# Reshaping a nanobody against a bacterial VOC domain protein

The nanobody covers a patch of strands and neighbouring loops on its target, a bacterial VOC domain-containing protein. This surface mixes aromatic and aliphatic side chains with polar and acidic ones.

Target: MEMIPPGRLGWLDLTVDAAPEVRDFYSRVIGWKPEGVEMDGYDDFNMLDDTGEPAAGICHRKGMNAGIPPVWIPYFIVEDIETATKQAVRNGGEEVELRREEDGTLVLSILKDPAGAVFALFQSEEMDDEEDED

Starting nanobody: EVQLVESGGGTVQPGGSLRLSCEVSGTFLSIIRMGWDRQAPGKQRELVATINNRGRINYADSVKGRFAISRDKDKNTVYLEMNNLKPEDTAVYYCDVKDLEGAGGSPQHSWGQGTQVTVSS

Predicted structure:
Amino acid sequence: MEMIPPGRLGWLDLTVDAAPEVRDFYSRVIGWKPEGVEMDGYDDFNMLDDTGEPAAGICHRKGMNAGIPPVWIPYFIVEDIETATKQAVRNGGEEVELRREEDGTLVLSILKDPAGAVFALFQSEEMDDEEDED
Amino acid sequence: EVQLVESGGGTVQPGGSLRLSCEVSGTFLSIIRMGWDRQAPGKQRELVATINNRGRINYADSVKGRFAISRDKDKNTVYLEMNNLKPEDTAVYYCDVKDLEGAGGSPQHSWGQGTQVTVSS
């Protein structure tokens, strides 16, 4: 399976207080079907298209997501998330939330651009020209 | 949310070899880390080997030089090639995966049901 190249939209996610009602709104408008993702005492939702492929996420503003702005957030794929996040801040952007592994590895950046629009970055698996292809 | 399907366990003589595999499917943005844990009867679960999304590999000292972890980037599958097996390698081996969940971009850690490896003379 071919990886989605850096620079492409990789995901779309919405975090809201009224997640079940909003889930149902988008199901009626777009025809998405929700698939529950078990959280701590509640479900968030992967919204599936007619083929059963996930199209977007709709989440409660709870737990890890309590601080996420209630707007649709595009997730863009980048080659090096540390570099891209630093570039965003250097160029007038703002950090909303950075999610790191225990060893410090950055796995998700939620940011604002200079106009205040919210976006996120994540890094796909690293397959540079020097890596051995099995 | 991911689903893990393990295979490759069995019974072998000391000095034998086995290859474990674990296929990852389901909904996720990316796989952060894949690996293997094991638990012998009466022992605590221990980390055996990991490979992260940057290709960094780590082994437990007890298996270094005998085991080799690898992944198939096309299939989201992790392998553990176990060579020169010893009776102390007898354990249930668990696939150990950490992913970035689609909904909410939340890191998730999952283990498989396990596959038995038995090394007996």

All structures and binding outcomes here are computed, not measured. Numbering is sequential along each chain, rather than following an antibody scheme. Substitutions are always in the nanobody, and each step builds on the running best.

## Gly105→Glu and Pro107→Phe

Do Gly105→Glu and Pro107→Phe improve predicted binding? No, they make it far worse. In CDR3, Gly105 originally hydrogen-bonds through its backbone to target Arg99, while Pro107 rests against target Met64. The variant cannot be placed reliably. Added bulk may crowd the loop, but neither substitution can be singled out.

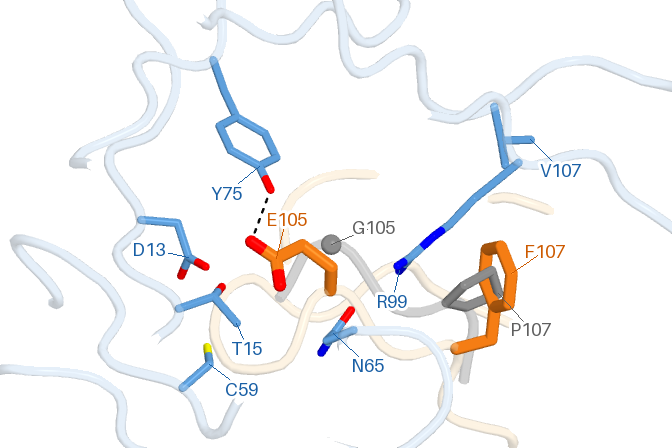
Gly105→Glu and Pro107→Phe near target Arg99 and Val107, with old side chains gray, new ones orange and target residues blue. The close-ups each come from a single predicted structure, whose polar contacts are dashed; the text follows the consensus of the predictions, so the two can differ.

## Leu100→Tyr and Gly104→Glu

How does this CDR3 variant stack up against the running best? Far behind it in predicted binding. Leu100 lies against target Val107 and Phe122, and the Gly104 backbone bonds to target Asp13 and Arg99. No dependable complex emerges after the change. Tyrosine may be too large, or glutamate unwelcome near the target's aspartate.

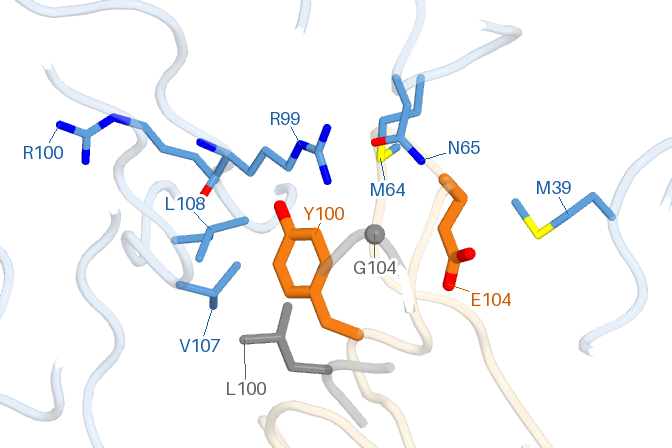
Leu100→Tyr and Gly104→Glu, overlaid on the earlier pose near target Arg99 and Val107.

## Gly102→Trp and Pro107→Arg

Is this CDR3 pair neutral for binding? No, it is predicted to be detrimental. The starting loop has a backbone hydrogen bond from Gly102 to target Trp11, and Pro107 meets target Met64. With two large replacements, its placement becomes uncertain, possibly for lack of room.

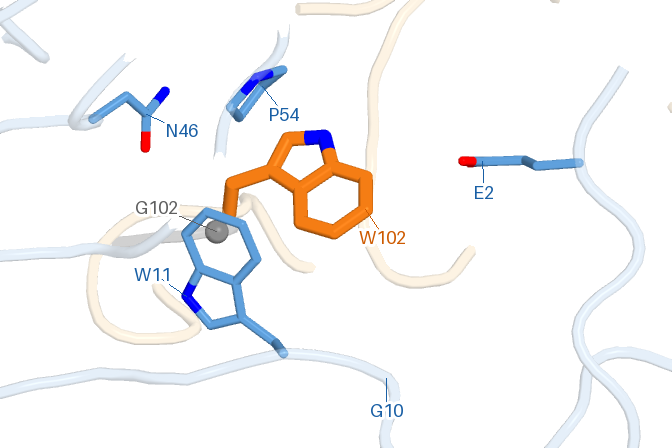
Gly102→Trp near target Trp11 and Asn46.

## Ile32→Pro and Ala103→Asp

Do these substitutions improve predicted binding? No, it becomes much worse. Ile32 in CDR1 contacts target Glu101 and Val107, while the backbone of Ala103 in CDR3 bonds to target Asn46. The variant has no trustworthy binding arrangement. Proline could distort CDR1, or aspartate could be repelled by the acidic surface.

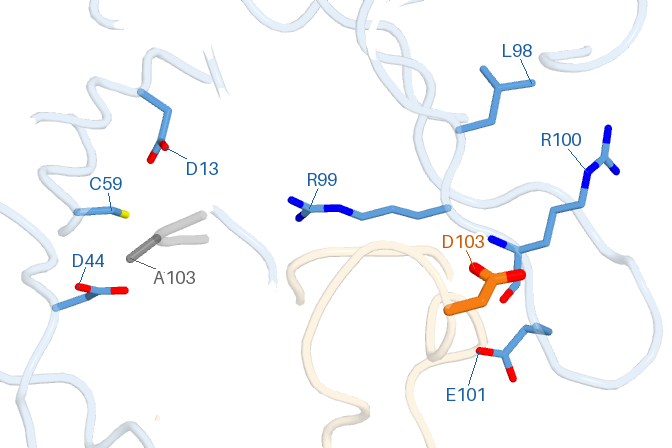
Ala103→Asp, overlaid on the earlier pose near target Asp13 and Asp44.

## Pro107→Leu

How does Pro107→Leu compare with the running best? It comes out ahead in predicted binding and is carried forward. Where proline meets target Met64, leucine reaches target Val107, a suitably nonpolar partner. The nanobody's Gly105 gains a backbone bond to target Tyr75, although its Leu100 leaves target Val107. Removing proline's constraint may let CDR3 settle more comfortably.

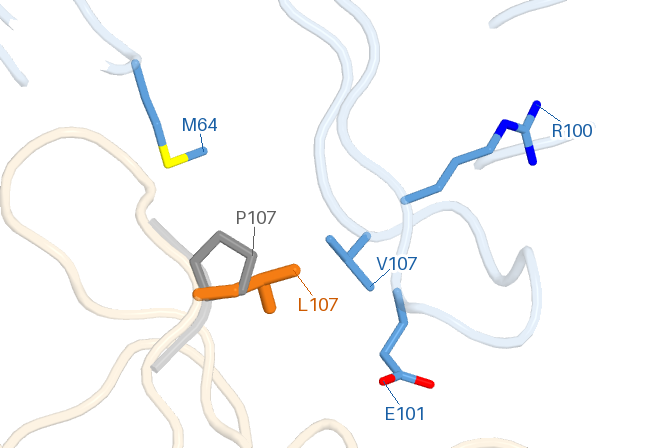
Pro107→Leu near target Met64 and Val107.

## Glu101→Met and Gly105→Leu

Is this CDR3 pair a neutral change? No, modelled binding suffers. The nanobody's Glu101 contacts target Val37 and hydrogen-bonds to target Asn46, whereas methionine only brushes the valine. Leu105 keeps glycine's backbone bond to target Arg99 and presses against target Asp13 and Tyr75, but loses the bond to that tyrosine. The nanobody also moves, and its Leu29 parts from target Tyr75, suggesting that the new contacts come at the expense of the existing fit.

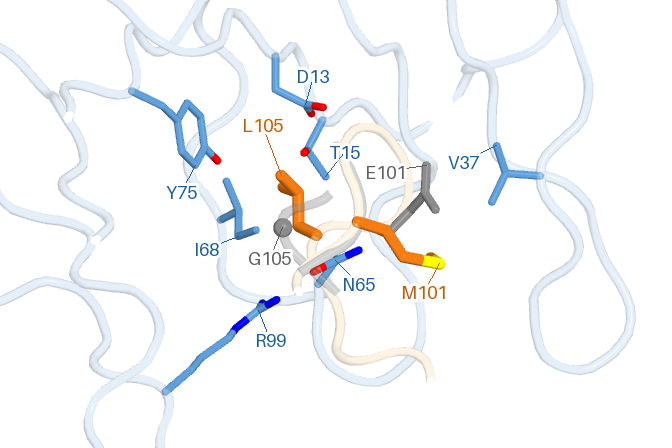
Glu101→Met and Gly105→Leu near target Val37, Tyr75 and Arg99.

## Asn53→Ile and Arg54→Asn

Does this CDR2 pair improve predicted binding? Yes, and both substitutions join the running best. Asn53 only grazes target Thr105 and Glu126, while isoleucine sits against target Gln123. Asn54 gives up arginine's contact with target Thr105 but keeps a hydrogen bond to that glutamine, and the nanobody's Asn52 now bonds to the threonine. A closer CDR2 fit seems to outweigh the loss of the nanobody's Glu101 contacts with target Val37 and Asn46, though the credit cannot be divided.

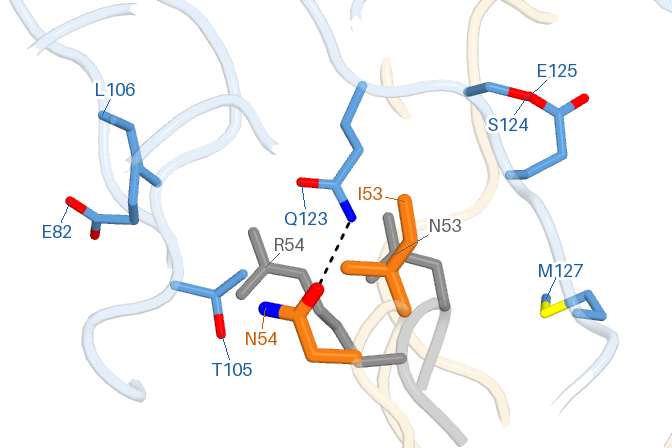
Asn53→Ile and Arg54→Asn near target Thr105 and Gln123.

## Asn54→Lys and Leu107→Pro

Where does this variant stand against the running best? Behind it, by prediction. Lys54 touches target Glu126 in place of asparagine's bond to target Gln123, from which the nanobody's Ile53 also separates. Restored Pro107 returns to target Met64, abandoning leucine's contacts with target Glu101 and Val107. Both changes disturb features of earlier gains, so either could be responsible.

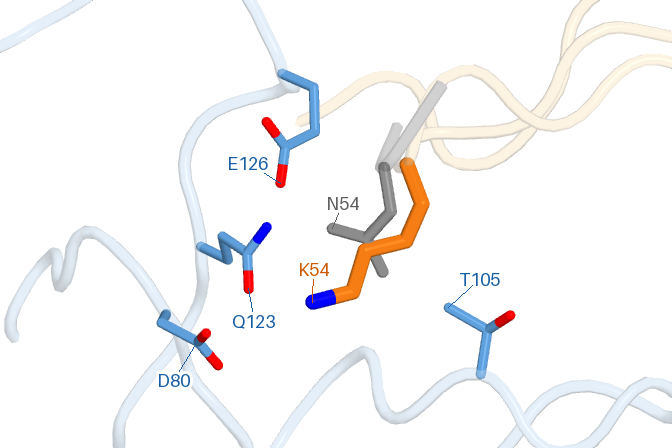
Asn54→Lys near target Gln123 and Glu126.

## Gly105→Trp

Is Gly105→Trp neutral for binding? No, it is predicted to be harmful. Tryptophan lies against target Tyr75, Arg99 and Leu108, but glycine's backbone bond to that arginine disappears. So do the nanobody's Gly102 bond to target Trp11 and its Leu29 contact with target Tyr75. The ring apparently displaces useful interactions, consistent with the setbacks in the pairs containing Glu105 or Leu105.

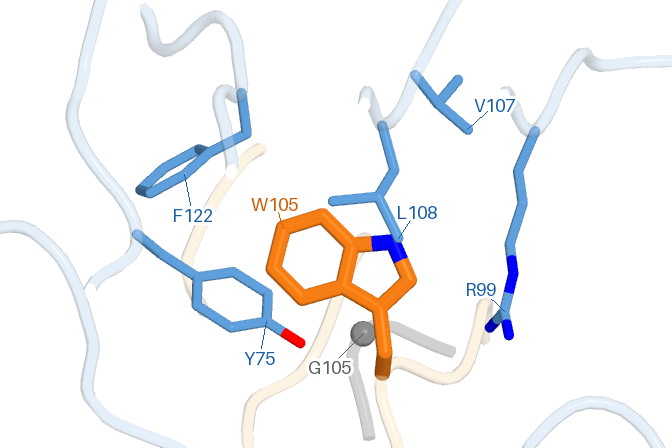
Gly105→Trp near target Tyr75, Arg99 and Leu108.

## Asn52→Gly and Ser106→Gly

Do these two glycines improve modelled binding? No, they weaken it. Asn52 in CDR2 hydrogen-bonds to target Asp103 and Thr105, while glycine holds no lasting contact. In CDR3, Ser106 skims target Met64, and Gly106 makes similarly faint contact there and with target Arg99. The missing asparagine bonds are a plausible cause, though extra flexibility could contribute.

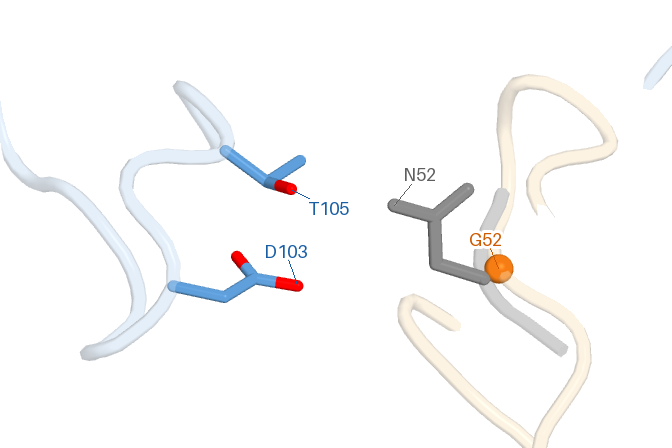
Asn52→Gly near target Asp103 and Thr105.

## Leu107→Thr

How does Leu107→Thr fare against the running best? Roughly level in predicted binding, so leucine stays. Threonine only lightly touches target Glu101 and Val107, which leucine contacts firmly, while the nanobody's Gly105 regains its backbone bond to target Tyr75. Perhaps leucine's earlier benefit owes more to replacing proline than to its own packing.

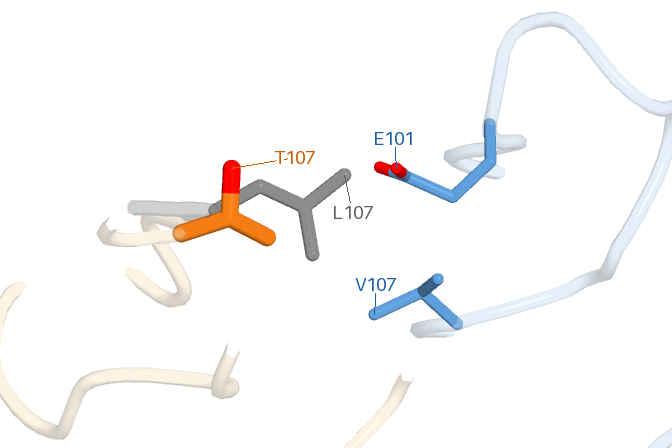
Leu107→Thr near target Glu101 and Val107.

## Gly26→Ala and Leu100→Phe

Is this pair neutral for binding? No, the prediction is unfavorable. Ala26 in CDR1 loses glycine's faint touch on target Met1. Phe100 keeps leucine's contact with target Phe122 and adds target Val107. However, the nanobody's Thr27 and Leu29 lose target Pro54 and Tyr75, respectively, as neighbouring residues make new contacts. Either substitution may be unsettling CDR1.

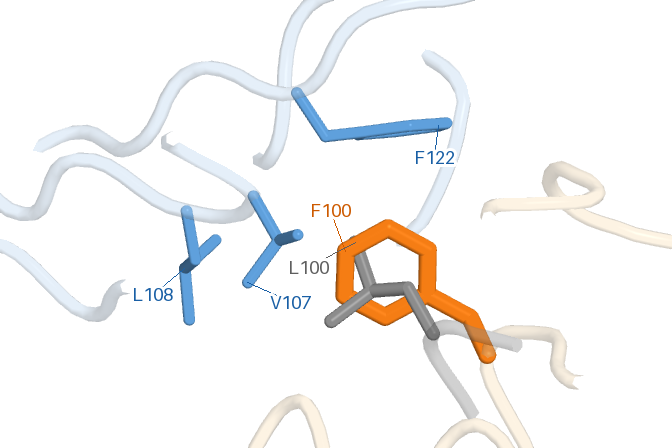
Leu100→Phe near target Val107, Leu108 and Phe122.

## Ile53→Ala and Gly102→Trp

Does this combination improve predicted binding? No, it falls sharply. The substitutions affect Ile53, which rests on target Gln123, and Gly102, whose backbone bonds to target Trp11. No convincing complex is modelled. Both variants containing Trp102 share this problem, suggesting crowding, although that substitution is never tested alone.

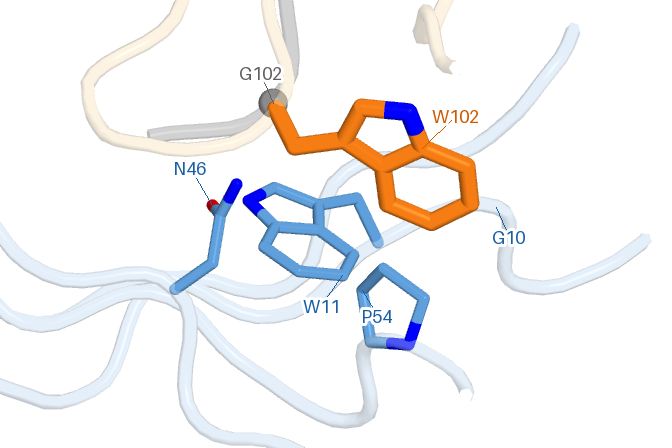
Gly102→Trp near target Gly10, Trp11 and Asn46.

## Arg56→Lys and Ser106→His

How does this variant measure up to the running best? It is ahead in predicted binding, and both substitutions are kept. Neither arginine nor lysine at CDR2 position 56 makes a persistent target contact. His106 lies against target Met64, which serine scarcely reaches. A ring meeting methionine's flexible, nonpolar side chain is the likelier explanation, but an indirect contribution from lysine remains possible.

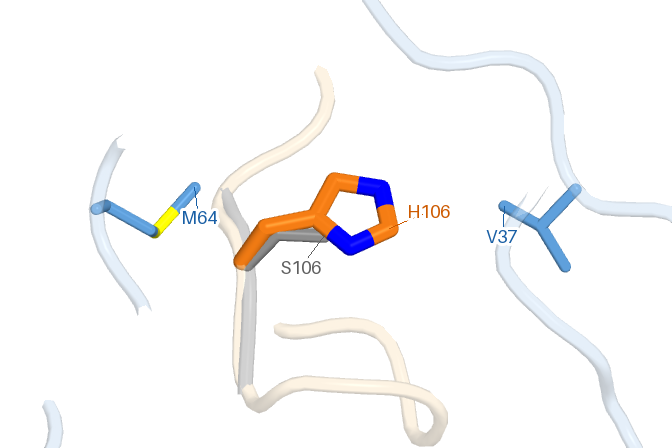
Ser106→His near target Val37 and Met64.

## Leu100→Asp

Is Leu100→Asp a neutral change? No, it is predicted to be severely detrimental. Leucine nestles against target Phe122, whereas aspartate finds no stable partner. The nanobody shifts, its Leu29, Gly105 and His106 losing their respective interactions with target Tyr75, Arg99 and Met64. A short, charged side chain probably cannot replace this hydrophobic anchor.

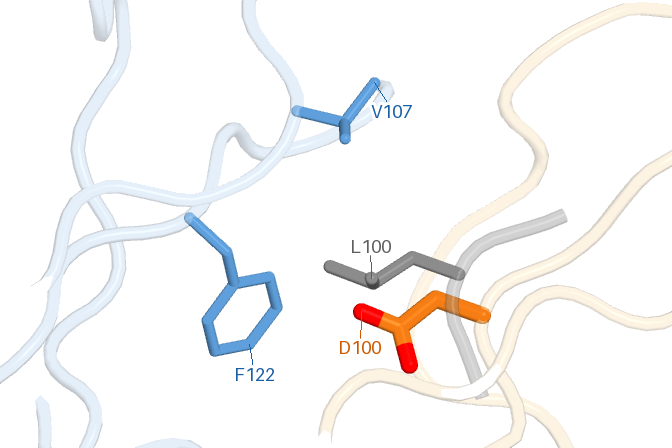
Leu100→Asp near target Val107 and Phe122.

## What this target favors

The best design carries Asn53→Ile, Arg54→Asn, Arg56→Lys, Ser106→His and Pro107→Leu. It has a confidently modelled interface and far better predicted binding than the start.

Final nanobody: EVQLVESGGGTVQPGGSLRLSCEVSGTFLSIIRMGWDRQAPGKQRELVATININGKINYADSVKGRFAISRDKDKNTVYLEMNNLKPEDTAVYYCDVKDLEGAGGHLQHSWGQGTQVTVSS

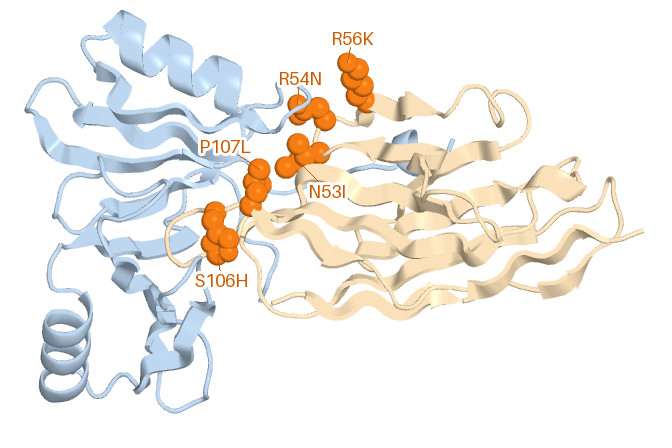
The final complex, with the target pale blue, the nanobody pale orange and side chains that differ from the start as orange spheres.

The predictions favor keeping CDR3's small Gly102, Ala103, Gly104 and Gly105, whose backbone bonds to target Trp11, Asn46, Asp13 and Arg99. They also favor Leu100 against target Phe122. Leu29 against the target's aromatic residues, Ile32 against target Val107, and Lys98 paired with target Glu101 and Glu102 support the interface, though their individual contributions are untested.

In CDR2, the favored arrangement has hydrogen-bonding asparagines at 52 and 54, facing target Thr105 and Gln123, with nonpolar Ile53 between them. In CDR3, His106 appears to suit target Met64, and position 107 accepts leucine or threonine, with leucine predicted to beat proline.

The clearest things to avoid are aspartate at nanobody position 100 and tryptophan at 105. Paired substitutions also caution against aromatic rings at 100 and against bulk or negative charge from 102 to 105, where the predictions favor letting the backbone lie close to the target.